Designing a minibinder for a DUF551 domain-containing protein

The site on this target, a DUF551 domain-containing protein from Enterobacterales, posed a mixed chemical problem. Two tryptophans and a phenylalanine lay among polar side chains, exposed backbone and a cluster of aspartates, much of it on loops. A binder had to cover the rings while leaving the polar groups with partners or water.

The target sequence, possibly one domain of the protein: MSKVTFVVEFEDGKEPAVNAGMTIFGGKIAAVSWSDALEEKVFSVHECLPSPNDTVLLFDSTGEGWLIGWRSMWITFGQKETGSWQWTFQNGDIDIDDVVITHWAPMPEEPEAAQ

The starting minibinder, of 94 residues: GRIVSVELELLGEVPVEYIVKVSKNWLNIIFRISDDRKAQLHIVVDEDGEIESVRAYSKDGVTVVVRKLSDGEFELEVRLDEDTTVRLRIRVRN

Here is the predicted structure of the unmutated complex.
């Protein structure tokens, strides 16, 4: 059996109902997403930034890969944010002065573990 | 174990900025005295609620002394230079 994915655009509030057993083009619907499931979730840091402290994938344009890290806000011991921030890497051997982060992506969802 | 609290105390008069992220079993902190004086710590706790590792990263050197105060309670003294020390107190539950 093969599967084909479509992304269909509707006006808000004009989306059709979807129910079990529904077919399209003679095929059974195997999955439904209320968002564009094919949309790539890679963002330019110049267009948007991840929320602080969210673990994300950071793309270093001067290297060949994705790095695990997050956006960090500097705090004083009076617990007042200074307004400045930097990228923080899970791998502490990475020197922020040696990388140029241009893009980020959300971490994949963790695999569902047996409960 | 799970990290349930992290308390920081600045020992001395020199201003220090920090960033901190606490996860279930690890904690990452960066201290900054100036643009040129930084130190980063990555601290991991094992399943038994003990400190598994403390990794320290600094171009200028940093000294870390770890003491266990009681089950699930640890103190780290992080000396950034002669005049600047930060004390961390970490509480862990199984």
């Amino acid at each position: 059996m093969s599967k084909v994915t479509f992304v269909v655009e509707f006006e808000d509030g004009k989306e059709p109902a979807v129910n079990a057993g529904m077919t399209i083009f003679g095929g059974k619907i195997a999955a439904v997403s209320w968002s564009d499931a094919l949309e790539e979730k890679v963002f330019s840091v110049h267009e948007c930034l991840p929320s602080p402290n969210d673990t994300v994938l950071l793309f270093d344009s001067t290297g060949e890969g994705w790095l695990i890290g997050w956006r960090s806000m500097w705090i004083t011991f009076g617990q007042k944010e200074t307004g400045s921030w930097q990228w923080t890497f899970q791998n502490g051997d990475i020197d922020i002065d040696d990388v140029v982060i241009t893009h980020w992506a959300p971490m994949p969802e963790e695999p569902e573990a047996a409960q | 174990g799970r990290i349930v609290s992290v308390e920081l105390e600045l020992l001395g008069e020199v201003p220090v900025e920090y960033i901190v992220k606490v996860s279930k079993n690890w904690l990452n902190i960066i201290f900054r005295i100036s643009d040129d004086r930084k130190a980063q710590l990555h601290i991991v706790v094992d399943e038994d609620g003990e400190i598994e590792s403390v990794r320290a990263y600094s171009k200028d050197g940093v000294t870390v002394v770890v003491r266990k105060l009681s089950d699930g309670e640890f103190e780290l003294e992080v000396r950034l230079d002669e005049d600047t020390t930060v004390r961390l107190r970490i509480r862990v539950r199984n």

All structures and binding outcomes here were computed predictions, and none was measured. A script chose the replacements, making each mutant from the best design so far, called the parent sequence.

The first mutant combined L8M, Y18V, K21Y and Q40S. Binder Leu8 and Tyr18 had lain against target Phe77, with Tyr18 also pairing its backbone with target Ile75. Binder Lys21 had touched target Trp70 and hydrogen-bonded to Asn53 and Thr55, while binder Gln40 bonded to the target's Phe89 backbone. Relative to the parent sequence, the set greatly weakened the predicted association. No reliable binding arrangement emerged, and no single replacement could be blamed.

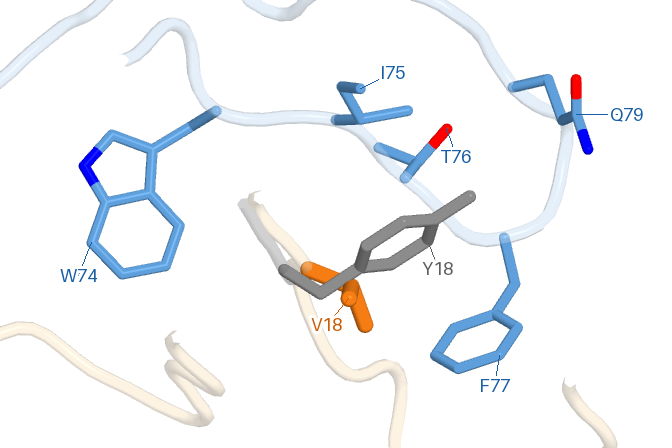
Y18V overlaid on the parent's pose near target Ile75 and Phe77, with the old side chain gray, the new one orange and target residues blue. Here and below, any dashes link polar atoms that lie close in one sampled model; the discussion ignores those that don't recur across predictions.

D36E lengthened a binder loop aspartate that had no lasting contact with the target. Bearing it, the binder was predicted to bind with about the same strength. The glutamate kept the charge and likewise found no steady partner, and it was not adopted.

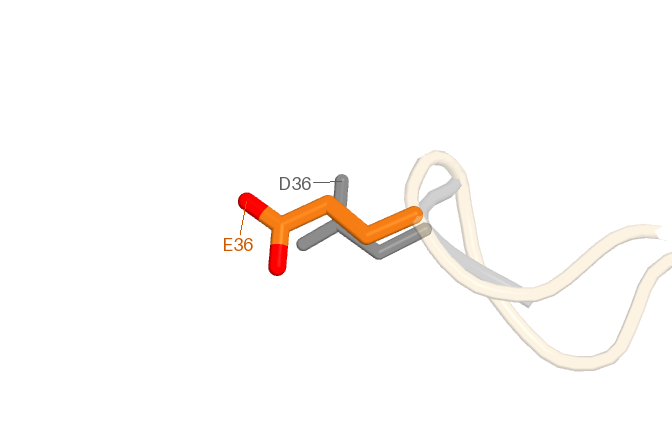
D36E, with no target residue near enough to draw.

I19R and R32F replaced binder Ile19, which rested on target Ser72, Met73, Trp74 and Gln86, and binder Arg32, which also lay against Trp74. The pair appeared to leave modelled affinity far lower. The binder could not be placed with confidence, perhaps because the surroundings of Trp74 had changed at two points at once.

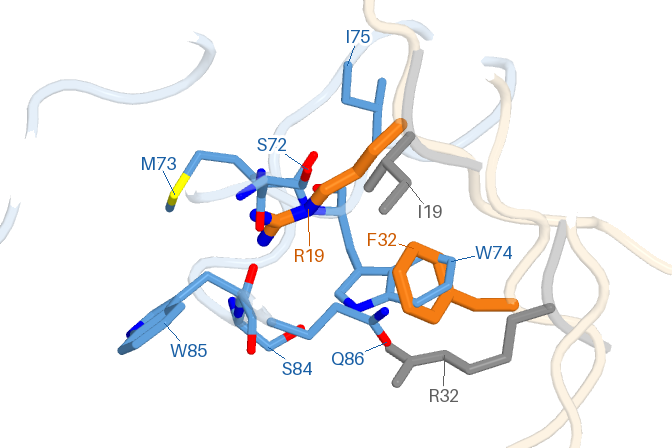
I19R and R32F overlaid on the parent's pose, with target Ser72, Met73, Trp74 and Gln86.

Y18W, I19L and K21Q altered the binder's second strand where it met target Ile75, Trp74 and Trp70, respectively, and R55Y replaced an arginine salt-bridged to target Asp93. Introduced together, they gave a severely compromised computed affinity. The resulting pose was uncertain. Losing two positive side chains with polar partners may have contributed.

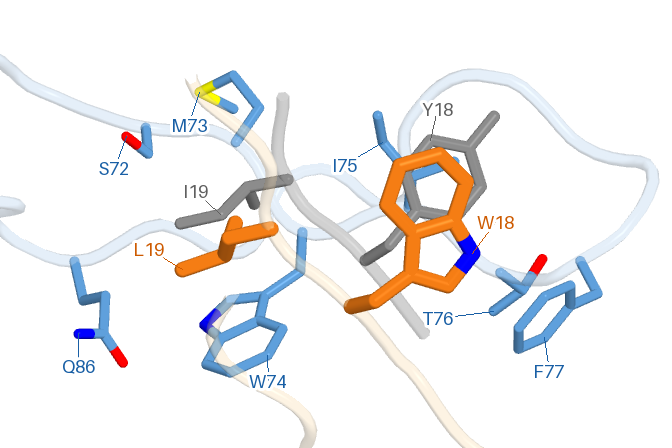
I19L and Y18W beside target Ser72, Trp74, Ile75 and Phe77.

Y18W was then made alone, exchanging the binder tyrosine that lay on target Ile75 and Phe77. In this mutant, predicted binding was diminished, and no dependable pose was found. Aromatic character was evidently not enough, and the larger indole may have fitted poorly beside the paired backbones.

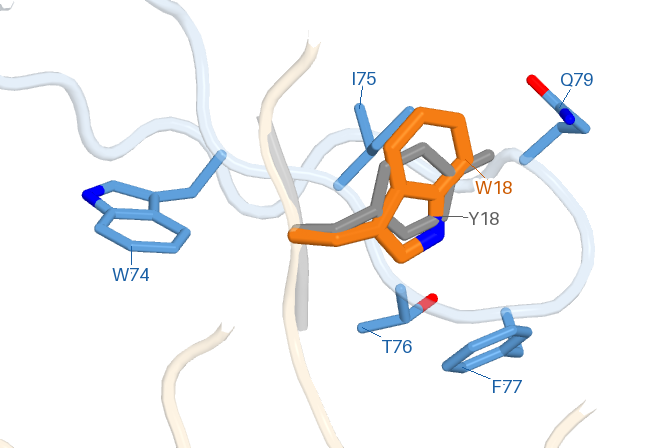
Y18W near target Trp74, Ile75, Thr76 and Phe77.

L10I and Y57E changed binder Leu10, a neighbor of target Phe77, and binder Tyr57, which covered target Gly92 and Asp93. Compared with the parent sequence, they weakened the modelled association. The geometry was unresolved, but a glutamate facing an acidic loop would plausibly be repelled.

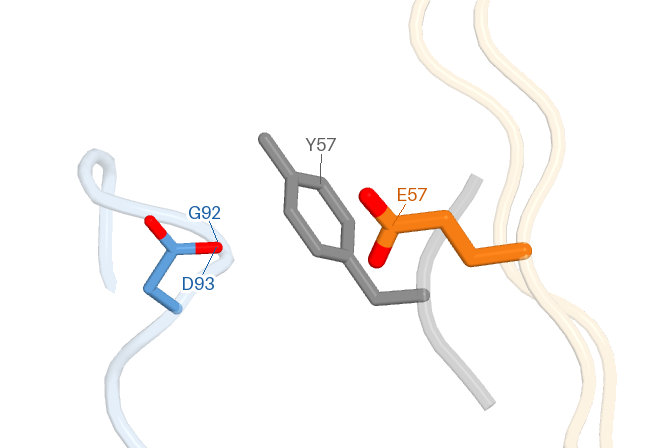
Y57E beside target Gly92 and Asp93.

E9V replaced a binder glutamate that only grazed target Phe77. With it, the binder was expected to bind about as strongly as before. The valine stayed just as peripheral, so its hydrophobic surface probably had little to cover, and it was not kept.

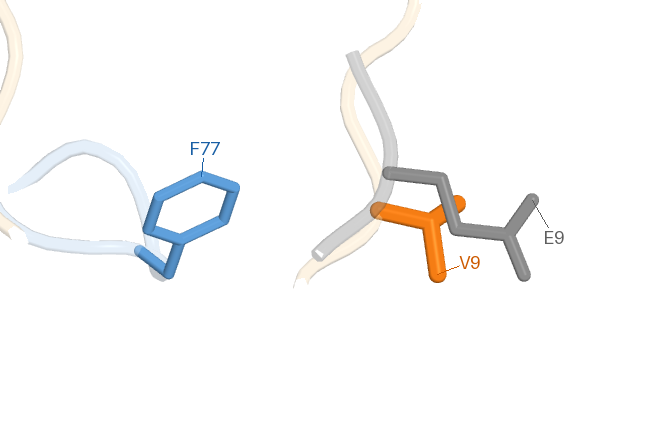
E9V with target Phe77.

E17Q, R32Y, Q40I and K59R came next. Binder Glu17 and Arg32 had touched target Trp74, binder Gln40 had bonded to the Phe89 backbone, and binder Lys59 had formed salt bridges with target Asp95 and Asp97. Predicted affinity came out far lower, with no trustworthy complex. An isoleucine side chain could not have supplied the glutamine's hydrogen bond, though its share of the loss was unknown.

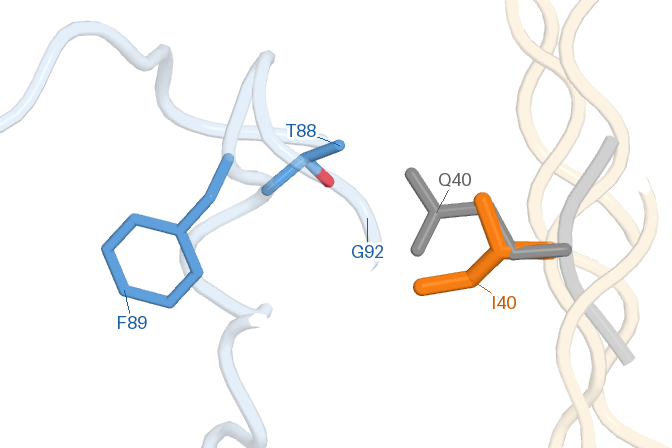
Q40I overlaid on the parent's pose, with target Thr88, Phe89 and Gly92.

L8S, E17N, I30A and V86A all shortened binder side chains. Leu8 and Val86 had contacted target Phe77, while Glu17 and Ile30 had contacted target Trp74, with Ile30 also reaching Thr88. Together these replacements gave a much poorer computed affinity. The binder had no well-defined placement, possibly because cover was withdrawn from both rings.

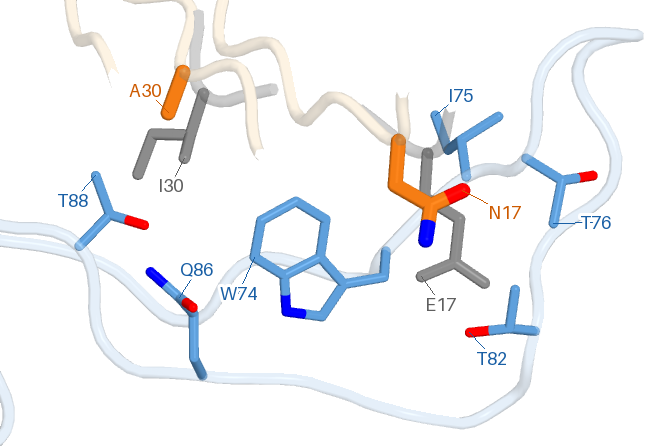
E17N and I30A near target Trp74, Thr82, Gln86 and Thr88.

V16P replaced a binder valine that touched target Phe77 from the loop before the second strand. For this mutant, predicted binding was enhanced, and it became the parent sequence. Pro16 kept the contact, and the binder's adjacent Pro15 now met Phe77 as well. Proline restricts backbone rotation, so the consecutive prolines may have held the loop in a shape that suited the ring.

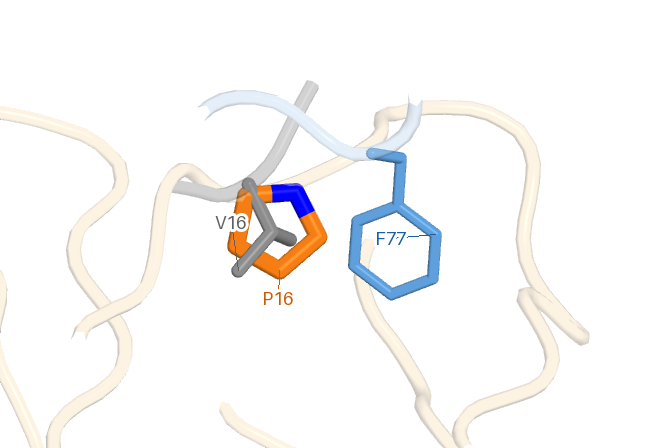
V16P beside target Phe77.

D36E was tried on this new parent, where binder Asp36 still lacked a steady target partner. It did not appreciably alter the predicted association. Glu36 again made no lasting contact and was left behind.

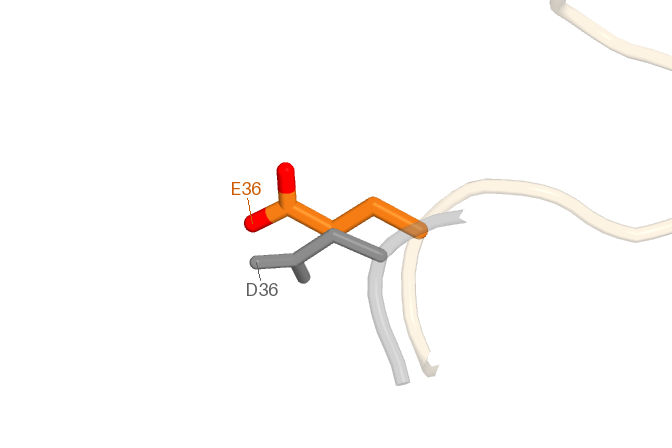
D36E in its binder loop, with no target residue within drawing range.

V20L and R93E changed binder Val20, which brushed target Asn53, and binder Arg93, which had no stable contact. Carrying both, the binder was modelled to bind less strongly. Leu20 remained marginal and Glu93 found no partner, so the contacts did not explain the decline.

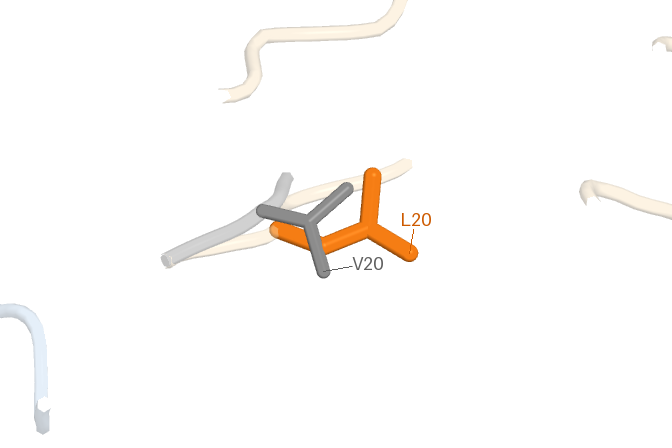
V20L, with no target residue close enough to show.

Y18Q and R32K replaced binder Tyr18, now lying along target Ile75, Thr76 and Phe77, and binder Arg32, which touched target Trp74 and hydrogen-bonded to Ser84. They seemed to leave computed affinity far lower, and the pose became unreliable. Glutamine lacks the ring and lysine the flat guanidinium group, so both may have offered the target's aromatics a poorer surface.

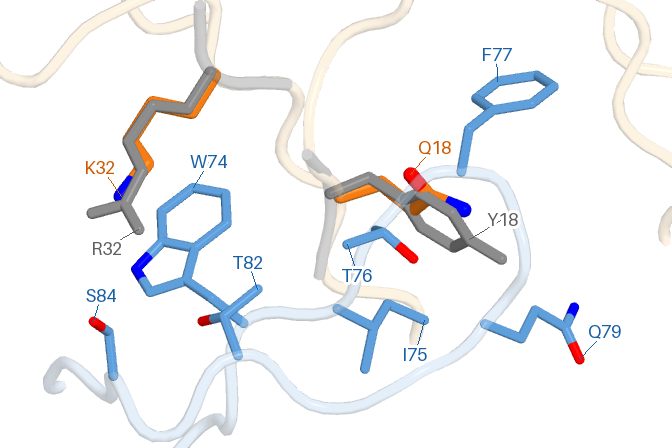
Y18Q and R32K near target Trp74, Ile75, Phe77 and Ser84.

The next mutant carried L10I, E17R, I19T and K38F. Binder Leu10 had touched target Phe77, binder Glu17 target Thr82, and binder Ile19 the patch around target Met73. Binder Lys38 had lain on target Trp74 and bonded to Gln86. The combination compromised predicted affinity. Ile10 still met Phe77, Arg17 met Trp74, and Thr19 kept only Ser72 and Trp74, while Phe38 had no steady contact. Binder Gln40 gained a bond to the Phe89 backbone, but binder Arg32 lost Ser84 and binder Val86 lost Phe77. The scattered losses probably outweighed the gains.

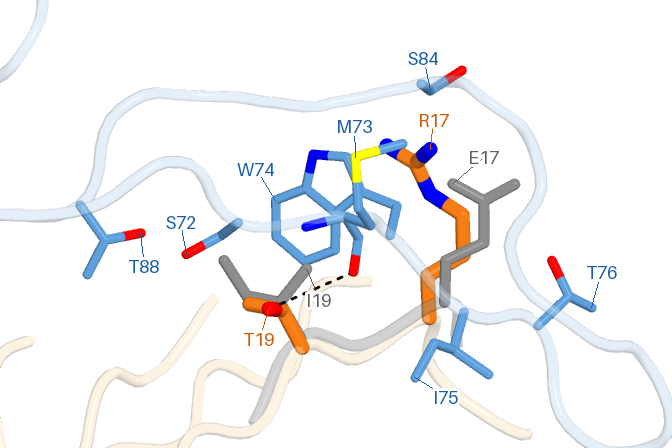
I19T and E17R with target Ser72, Met73 and Trp74.

Y18E and R32K again replaced the binder tyrosine beside target Ile75 and Phe77 and the binder arginine at target Trp74 and Ser84. Modelled binding of this mutant was sharply diminished, with no credible docking. A carboxylate was probably a poor substitute against nonpolar neighbors, although the lysine could also have been responsible.

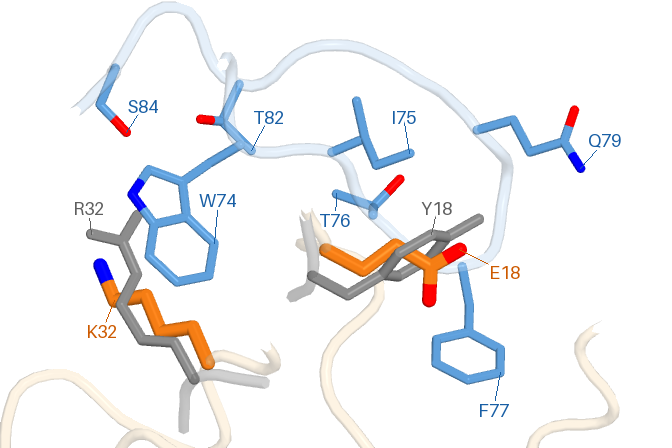
Y18E and R32K overlaid on the parent's pose, with target Trp74, Ile75, Phe77 and Ser84.

R32E and K38F removed two positive binder side chains that touched target Trp74 and bonded to target Ser84 and Gln86, respectively. Against the parent sequence, they greatly weakened the computed association. No secure pose remained. The lost hydrogen-bond donors, and a more negative binder facing an acidic target, were plausible causes.

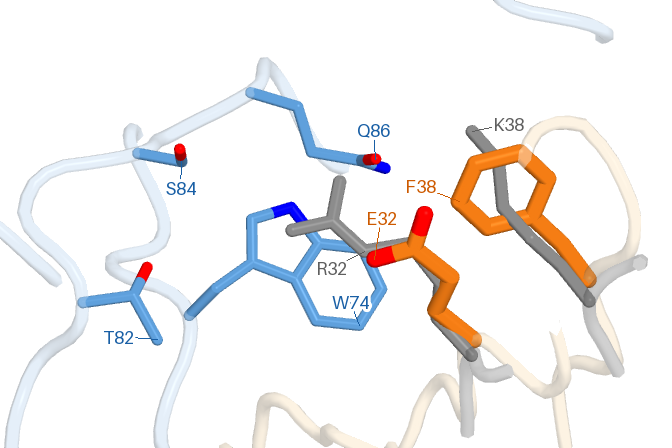
R32E and K38F near target Trp74, Thr82, Ser84 and Gln86.

I19A and V20L changed binder Ile19, which spanned target Ser72, Met73, Trp74 and Gln86, and binder Val20, at the fringe of target Asn53. Bearing both, the binder was predicted to bind more strongly, and it became the parent sequence. Ala19 touched only Ser72, but the Leu20 backbone now hydrogen-bonded to Asn53. Binder Gln40 regained its bond to the Phe89 backbone, while binder Glu17 left Thr82. The smaller residue may have let the strand settle differently, although Ala19 was never tested alone.

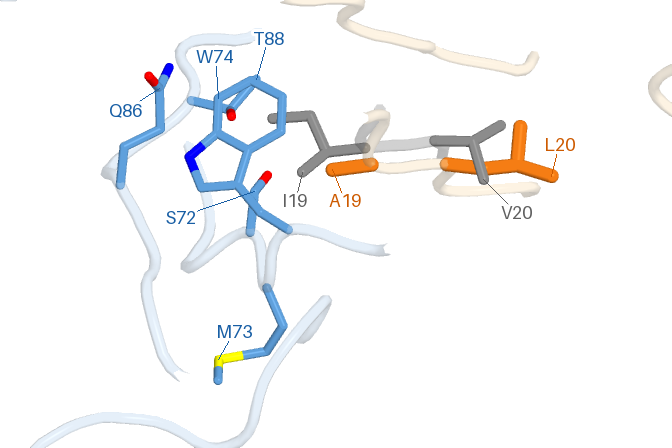
I19A and V20L with target Ser72, Met73, Trp74 and Gln86.

Y18V, now alone, replaced the binder tyrosine that contacted target Ile75 and Phe77. It appeared to leave predicted affinity lower. Val18 kept the backbone hydrogen bond and the Phe77 contact but no longer packed against Ile75. Binder Ala19 shifted from target Ser72 to Trp74, which binder Lys38 also touched. Valine was probably too short to cover both of the tyrosine's partners.

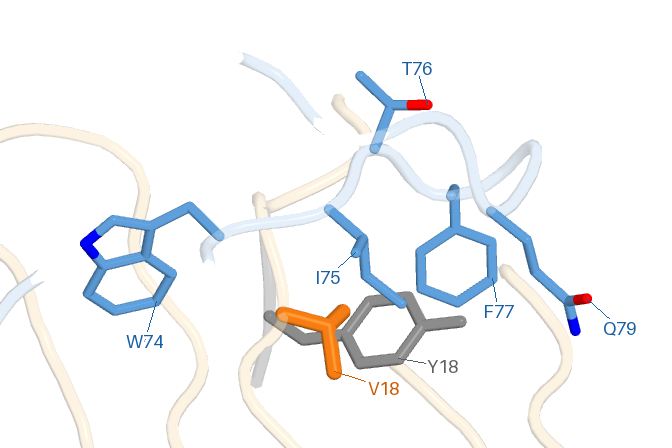
Y18V beside target Trp74, Ile75 and Phe77.

L10S, D60L, F74Y and R93E were made together. Of the binder's Leu10, Asp60, Phe74 and Arg93, only Leu10 had a steady contact, with target Phe77. The set gave an improved computed affinity and was carried forward. Ser10 still touched Phe77, and the other three remained without stable partners. Binder Glu17 gained target Trp74 and Thr82, binder Ile30 moved from target Thr88 to Gln86, and binder Lys59 lost its bridge to target Asp97. These shifts did not clearly explain the gain or single out a replacement.

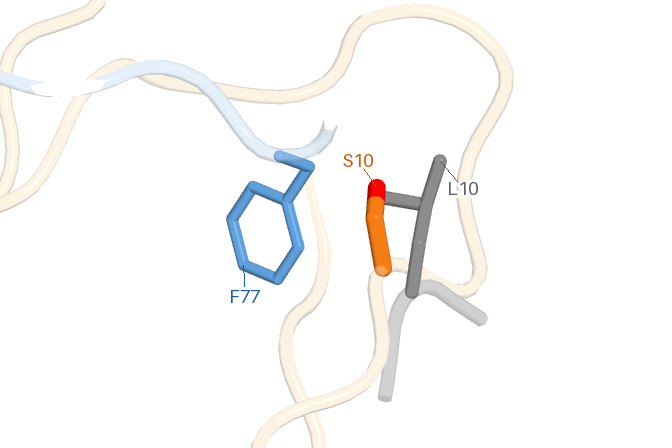
L10S with target Phe77.

That mutant was the best design overall, with far stronger predicted binding than the start and a confidently modelled interface. It carried L10S, V16P, I19A, V20L, D60L, F74Y and R93E.

Its sequence: GRIVSVELESLGEVPPEYALKVSKNWLNIIFRISDDRKAQLHIVVDEDGEIESVRAYSKLGVTVVVRKLSDGEYELEVRLDEDTTVRLRIRVEN

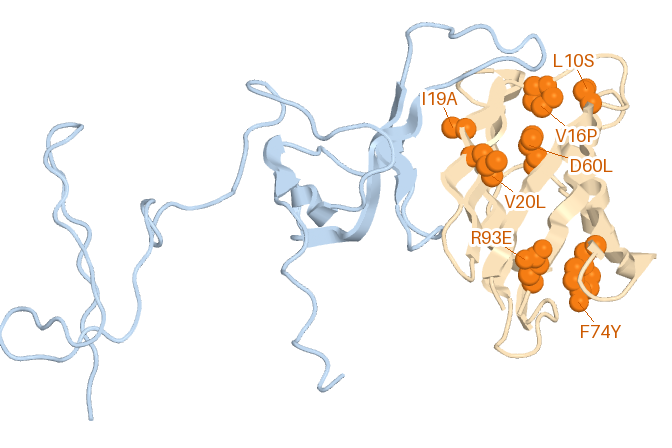
The whole final complex, with the target pale blue, the binder pale orange and side chains that differ from the start shown as orange spheres.

The predictions favored a binder whose second strand made backbone hydrogen bonds to target Ile75 and Asn53, with side chains covering the nearby rings. The clearest preferences, each isolated by single replacements, were at target Phe77: tyrosine over tryptophan or valine at binder position 18, and proline over valine at 16. Binder Leu8, Ser10, Pro15 and Val86 completed that surround. A small Ala19 with Leu20 was favored as a pair, whereas Leu20 and Glu93 each appeared in both gains and losses.

Elsewhere the evidence came from combined replacements or retained contacts. Binder Glu17, Ile30 and Arg32 covered target Trp74, and every mutant lacking that arginine fared far worse. Binder Lys21, Trp26 and Asn28 covered target Trp70, and binder Lys21, Lys38 and Gln40 supplied hydrogen bonds. Binder Tyr57 and a positive Lys59 met the acidic loop at target Asp93 and Asp95. The predictions argued against replacing Tyr18, and against combinations that put acids at binder positions 32 or 57, traded hydrogen-bond donors for hydrophobic side chains, or trimmed several ring-covering residues at once.